Mutating a minibinder against immunity protein 7

The starting design is a 63-residue, three-helix minibinder that lays its first helix across the strands of its target, immunity protein 7 of a polymorphic toxin system from Oryzihumus leptocrescens. All structures here are predictions, and changes in binding are computed from them rather than measured.

Target sequence: MPAGGHPDPTAYRAVEGRLRAATDRGAVLDDPSDTELLGLLEDIDAGEGSCLIVERLDDRSGQTYVQVLRTEADPGWEVEHRAGSPERHFHTVVGDIESAHHLVAGWALDRPDWLGSVPWTRVEFNP

Starting binder sequence: MSELYILFDLLFKVYVNRMRVSEEKEEELYEKALEIFEEEVEAGIDDPEELVEVFKDVMKELQ

Computed backbone of the complex, before any changes:
Amino acid sequence: MPAGGHPDPTAYRAVEGRLRAATDRGAVLDDPSDTELLGLLEDIDAGEGSCLIVERLDDRSGQTYVQVLRTEADPGWEVEHRAGSPERHFHTVVGDIESAHHLVAGWALDRPDWLGSVPWTRVEFNP
Amino acid sequence: MSELYILFDLLFKVYVNRMRVSEEKEEELYEKALEIFEEEVEAGIDDPEELVEVFKDVMKELQ
Repeated sequence: MPAGGHPDPTAYRAVEGRLRAATDRGAVLDDPSDTELLGLLEDIDAGEGSCLIVERLDDRSGQTYVQVLRTEADPGWEVEHRAGSPERHFHTVVGDIESAHHLVAGWALDRPDWLGSVPWTRVEFNP
Repeated sequence: MSELYILFDLLFKVYVNRMRVSEEKEEELYEKALEIFEEEVEAGIDDPEELVEVFKDVMKELQ
């Protein structure tokens, strides 16, 4: 146990997981549900905006988030997530909204299977 | 407006990440984009969708 003698972190997980979602149609939602996340992706699929980002507000550095971008030249859904720093930033492309929602909702709600469900490529931010 | 600045901050991350630039360049771009964004807010634009369109044009120009 990394927290020896300390209460099980799982018992206290629900209190601090605040989320904030935003889209390029001007939506801002706090603590979006699975269904609300799907609704934002459905708007993008219908051509109402092109991107969604969801951030964990308890990381005050702003470096913990998932983002979705729909490319206009290709029907692919670009999904990226950052796990605390630019060095831990990962990219994938999925072929449909259901897969994009699985990744976003899985990340947002801390589900066990989203991370391993697709191949991620680490992004290098540098010349 | 607080919500408009929240929107700017979050959308900037998505757009700058596509550029694949260093953290130093990202900070430079943020400062430039924020300055232009503040000018638009001071000019009285407060519709979130309108500001998003200005933001998109700014980010394209900064590339």

Along the first helix, binder Leu7, Leu10, Leu11 and Val14 cover a surface that includes target Ala22, Val28, Cys51 and Ile53, while binder Lys13 and Asn17 make polar contacts. The following loop runs beside the target's C-terminal residues, and the third helix meets target Asp24, Arg25 and Gly26. This design is the first running best.

1. With alanine in place of binder Lys13 and isoleucine in place of Val14, predicted binding worsens sharply. Lys13 forms a salt bridge with target Glu55, hydrogen-bonds to the Gly62 backbone and lies against Ile53 and Tyr65; alanine only grazes the surface. Ile14 trades target Ile53 for Leu69. Losing the lysine's polar contacts is a plausible cause, though either mutation could contribute.

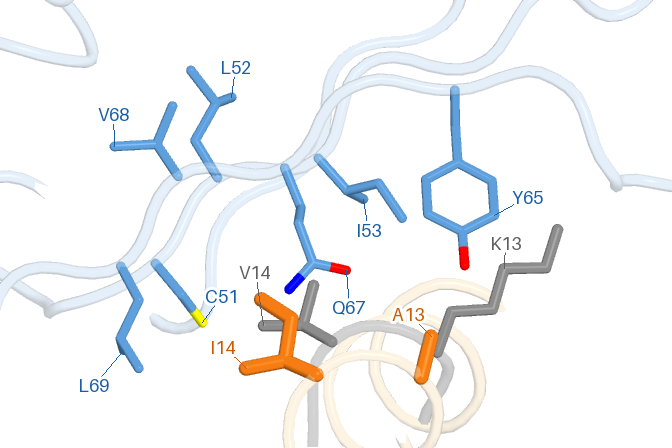
Alanine replaces Lys13 and isoleucine replaces Val14 near target Cys51, Ile53 and Tyr65, with old side chains gray, new ones orange and target residues blue. Throughout, dashed lines are the polar contacts of just the one model drawn; the discussion ignores those that don't recur across predictions.

2. Tryptophan in place of binder Ile6, with asparagine in place of Leu11, produces much weaker predicted binding. Trp6 still rests on target Arg20, but Asn11 only brushes Asp24, which the leucine covers. Binder Glu3 and Leu7 also leave target Val28, suggesting that the start of the helix sits differently.

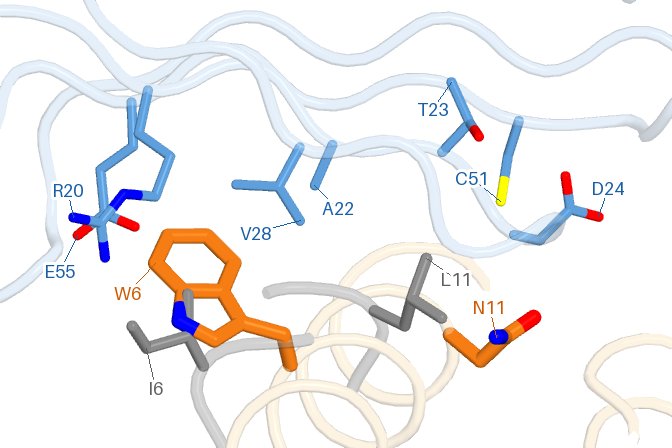
Tryptophan replaces Ile6 and asparagine replaces Leu11 near target Arg20 and Asp24.

3. The mutant with lysine in place of binder Leu11 and leucine in place of Pro48 has far lower predicted affinity than the running best. The original residues touch target Asp24 and Gly26, respectively. Lysine might seem a natural partner for aspartate, but the mutant cannot be placed reliably on the target, so its contacts offer no explanation.

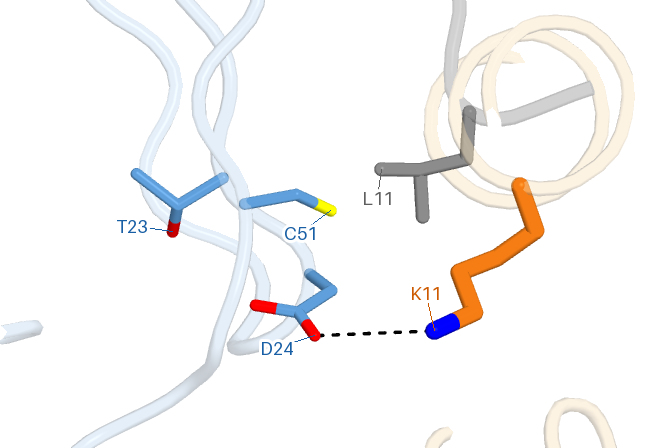
Lysine replaces Leu11 near target Thr23, Asp24 and Cys51.

4. Phenylalanine in place of binder Glu23, with tryptophan in place of Glu49, is a predicted loss for binding. Phe23 removes a like-charge approach to target Glu87 but also gives up contact with Pro86. Trp49 exchanges a salt bridge with target Arg25 for a glancing touch. Neither ring finds a surface to cover, which may explain the decline.

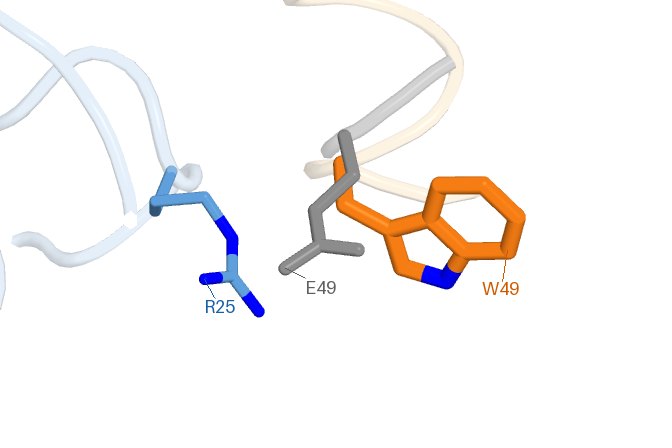
Tryptophan replaces Glu49 beside target Arg25.

5. With lysine in place of binder Glu3 and leucine in place of Pro48, modelled binding worsens. Lys3 still meets target Val28, and Leu48 still meets Gly26, so the contacts do not account for the result.

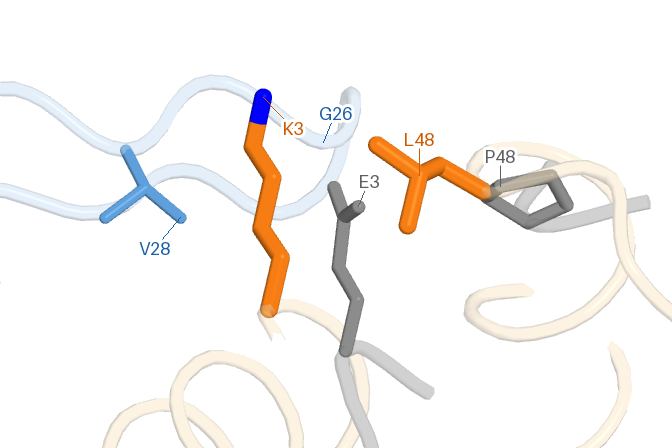
Lysine replaces Glu3 and leucine replaces Pro48 near target Val28 and Gly26.

6. Asparagine in place of binder Leu11, with arginine in place of Lys13, produces much weaker predicted binding. Arginine preserves the salt bridge to target Glu55 and contact with Ile53, but loses Tyr65 and the Gly62 hydrogen bond. Asn11 again makes little contact. Conserving the charge at position 13 is not enough in this combination.

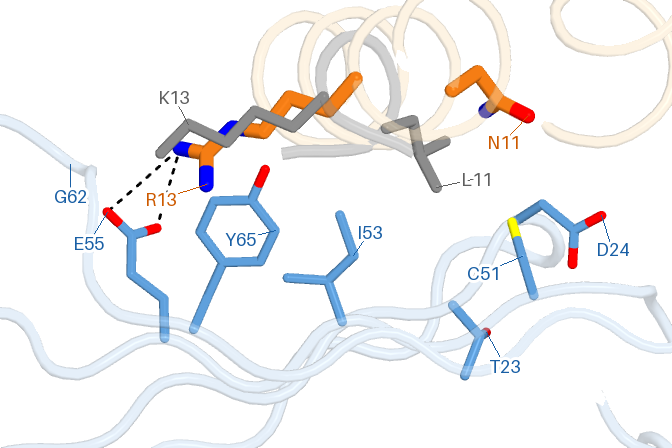
Asparagine replaces Leu11 and arginine replaces Lys13 near target Asp24, Ile53 and Glu55.

7. The mutant with proline in place of binder Glu3 and leucine in place of Glu49 has a predicted affinity similar to that of the running best, which is retained. Pro3 lets go of target Val28, and Leu49 leans on Arg25 without the salt bridge. Both original contacts appear dispensable, at least when leucine supplies nonpolar contact instead.

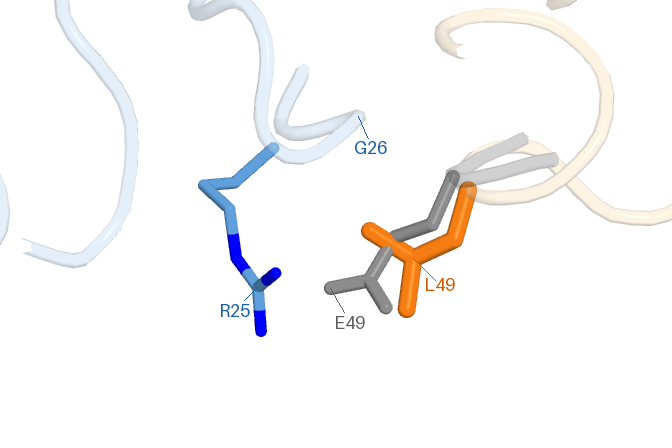
Leucine replaces Glu49 near target Arg25 and Gly26.

8. Alanine in place of binder Arg20, with aspartate in place of Glu23, is a heavy predicted loss. The arginine pairs with target Glu80, lies along Val123 and Phe125, and shares a backbone hydrogen bond with Asn126. Alanine keeps only a trace of contact with Phe125. Although Asp23 hydrogen-bonds to target Asn126, the binder shifts, as though it has lost an anchor.

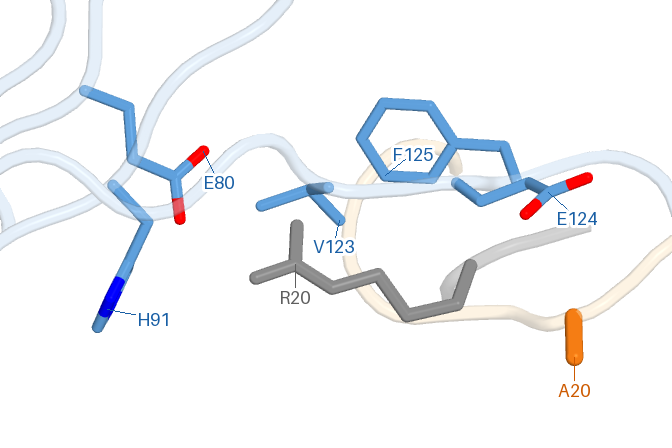
Alanine replaces Arg20 near target Glu80, Val123 and Phe125.

9. With methionine in place of binder Leu10 and alanine in place of Glu40, predicted binding improves. Met10 keeps target Arg20, Ala22 and Ile53, adds Ala21 and leaves Glu55. Its flexible, unbranched chain may fit this largely nonpolar patch better. Position 40 has no lasting target contact before or after, but an indirect effect remains possible. Both mutations enter the running best.

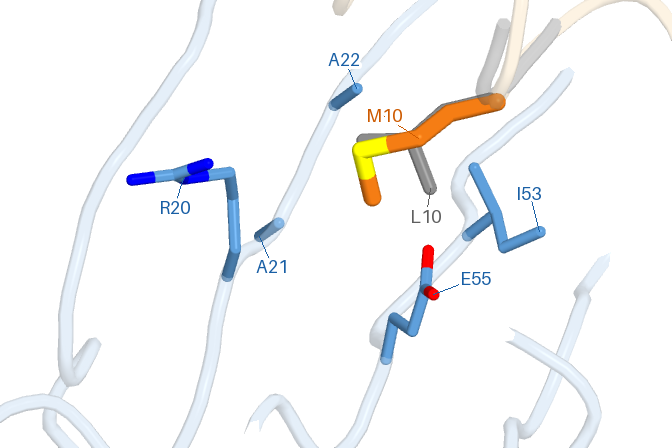
Methionine replaces Leu10 among target Arg20, Ala21, Ala22, Ile53 and Glu55.

10. Isoleucine in place of binder Glu3, with phenylalanine in place of Ser22, produces weaker predicted binding. Ile3 only skims target Gly26 and Val28, while Phe22 rests on Asn126 and Pro127, which serine scarcely reaches. The added contact brings no net benefit; perhaps a bulky residue suits the binder's loop poorly.

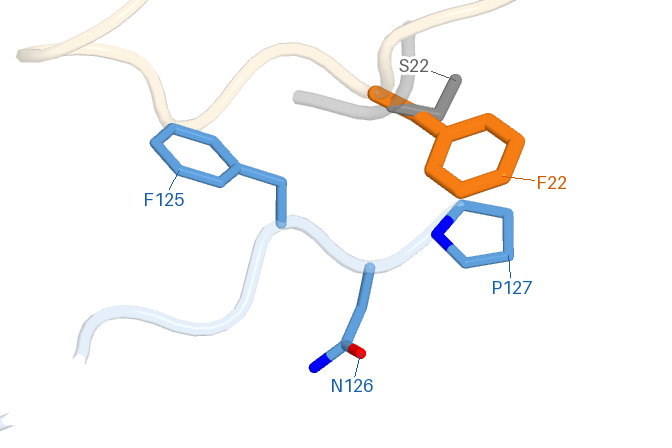
Phenylalanine replaces Ser22 near target Asn126 and Pro127.

11. The mutant with glutamine in place of both binder Leu7 and Met10 has far lower predicted affinity than the running best. Gln7 retains target Gly26 and Val28. Gln10 stays on Ala22 and Ile53 and hydrogen-bonds to the backbone of target Arg20. Burying amides against nonpolar groups costs them their bonds to water, which the new hydrogen bond probably cannot repay.

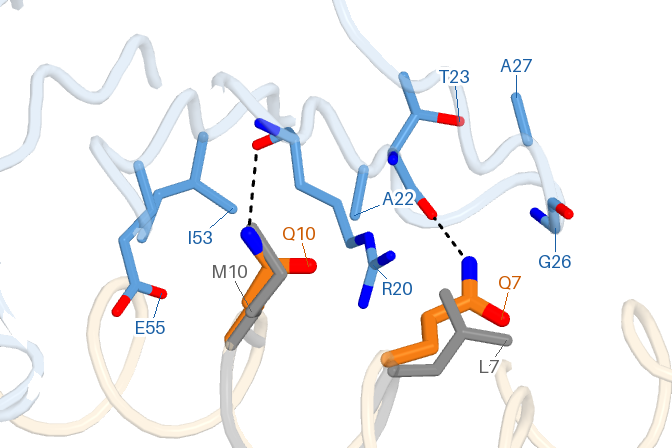
Glutamine replaces Leu7 and Met10 near target Ala22, Gly26 and Ile53.

12. Asparagine in place of binder Leu11, with isoleucine in place of Val21, is a large predicted loss. Asn11 now touches target Asp24 and hydrogen-bonds to the Thr23 backbone, where leucine lies against both residues. Position 21 remains marginal to the interface. Asn11 has fared badly with each partner mutation, suggesting that this site needs a hydrophobic side chain.

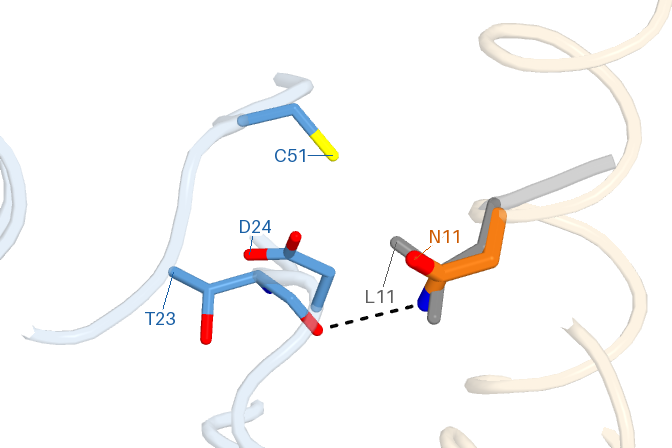
Asparagine replaces Leu11 near target Thr23, Asp24 and Cys51.

13. With methionine in place of binder Ile6 and glutamine in place of Arg20, modelled binding worsens greatly. Met6 keeps its contact with target Arg20. Gln20 touches target Phe125 but loses Val123, the Glu80 salt bridge and the Asn126 backbone bond. A new salt bridge from binder Arg18 to target Glu78 apparently fails to compensate.

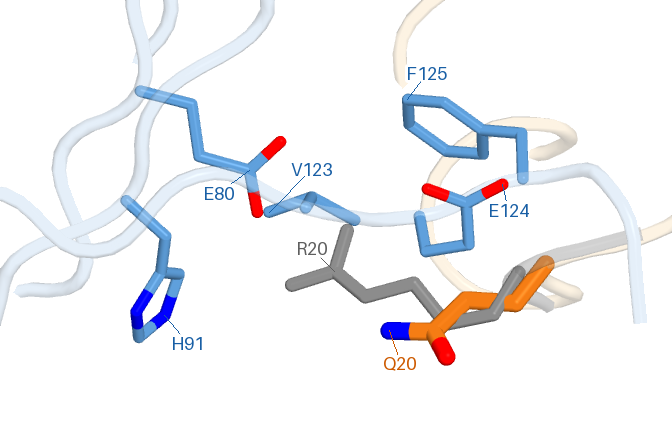
Glutamine replaces binder Arg20 near target Glu80, Val123 and Phe125.

14. Glutamine in place of binder Asn17, with leucine in place of Glu23, produces much weaker predicted binding. Asn17 hydrogen-bonds to target Tyr65, Gln67 and Arg82 and sits against His89 and Phe125. Glutamine keeps only the bonds to Tyr65 and Arg82, so its extra methylene may spoil a close fit. Leu23 also loses target Pro86.

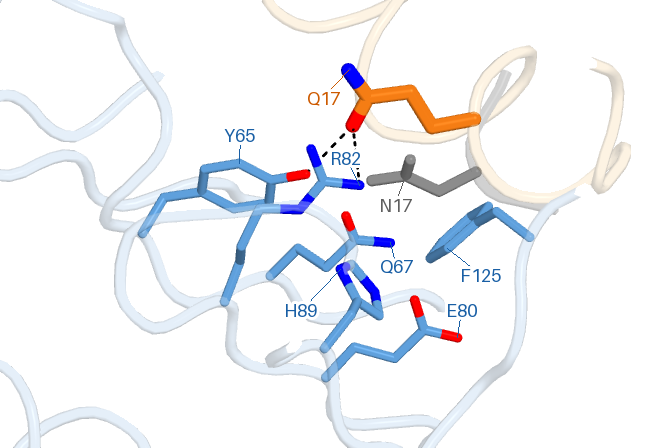
Glutamine replaces Asn17 among target Tyr65, Gln67, Arg82, His89 and Phe125.

15. The mutant with lysine in place of binder Tyr15 and leucine in place of Val52 has lower predicted affinity than the running best. Position 15 makes only faint contact either way, and Leu52 adds target Arg25 to the existing contact with Asp24. These changes leave the decline unexplained.

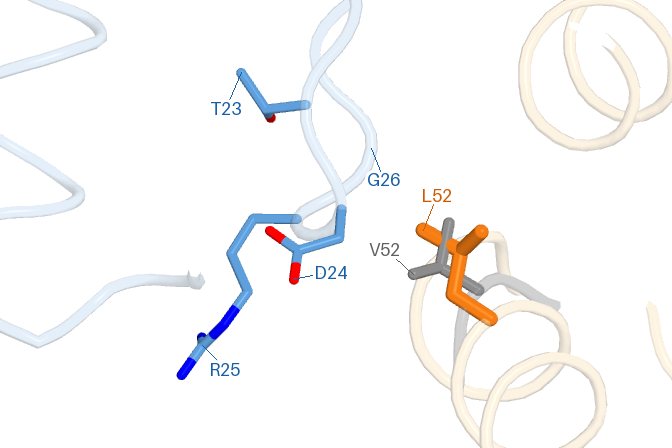
Leucine replaces Val52 near target Asp24 and Arg25.

16. Glutamine in place of binder Leu11, with glutamate in place of Arg20, is a severe predicted loss. No dependable arrangement of the complex emerges. The mutations remove leucine's cover over target Thr23 and Asp24 and reverse the charge that pairs with target Glu80; either could be responsible.

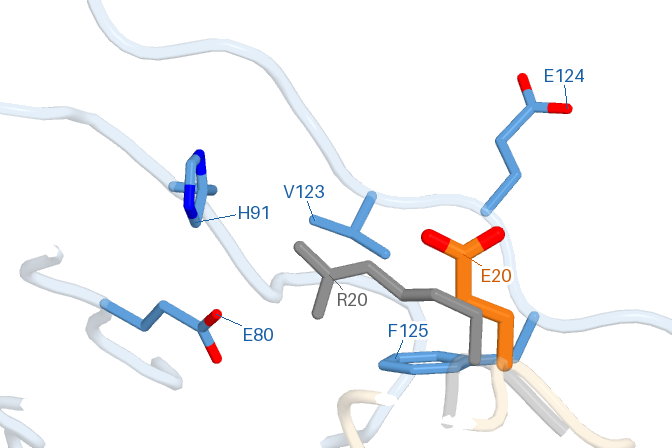
Glutamate replaces binder Arg20 near target Glu80, Val123 and Phe125.

17. With glutamine in place of binder Arg18 and glycine in place of Ser22, predicted binding improves. Gln18 keeps the contact with target Leu69, and Gly22 forms a backbone hydrogen bond with Asn126, which serine only brushes. Glycine's flexibility may let the loop approach more closely, though the two mutations cannot be separated. Binder Leu7 and Met10 also move onto target Asp24, but so they do in poorer mutants. Both mutations are kept.

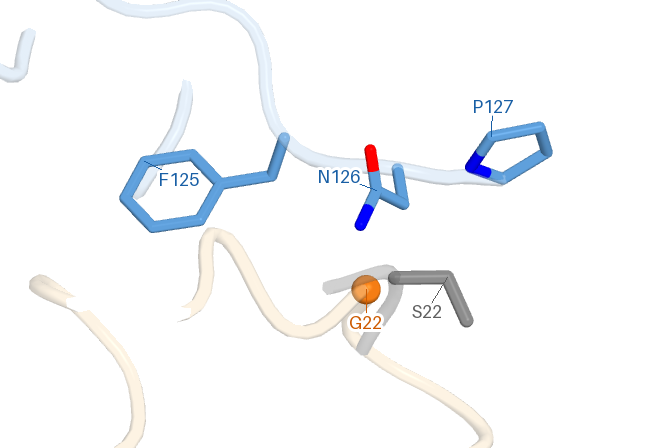
Glycine replaces Ser22 near target Phe125, Asn126 and Pro127.

The best design overall carries Met10, Gln18, Gly22 and Ala40. Its interface is modelled with confidence, and it is predicted to bind better than the starting design.

Final binder sequence: MSELYILFDMLFKVYVNQMRVGEEKEEELYEKALEIFEEAVEAGIDDPEELVEVFKDVMKELQ

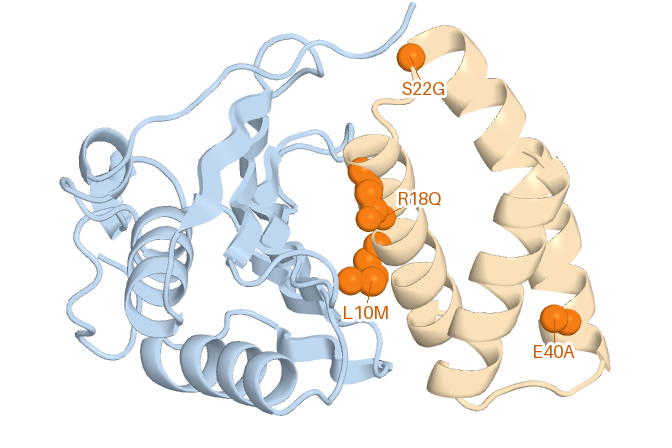
The final complex has the target in pale blue, the binder in pale orange and the side chains that differ from the start as orange spheres.

Because every mutant carries two mutations, preferences at single positions remain inferences. The predictions favor a hydrophobic face on the first helix: leucine at binder positions 7 and 11 by target Asp24, methionine at 10 over Ala22 and Ile53, and valine at 14 over Cys51 and Ile53. Beside this face they favor closely matched polar residues: Lys13 for target Glu55, Asn17 for Tyr65, Gln67 and Arg82, and binder Arg20 for Glu80. Glutamine at 18 and glycine at 22 are favored together, with the loop's backbone bonding to target Asn126.

The predictions disfavor polar residues at binder positions 7, 10 and 11, any tested replacement of binder Arg20, and a longer amide at 17. Larger side chains at the margins, including positions 22, 48, 49 and 52, bring no predicted gain in the combinations tried.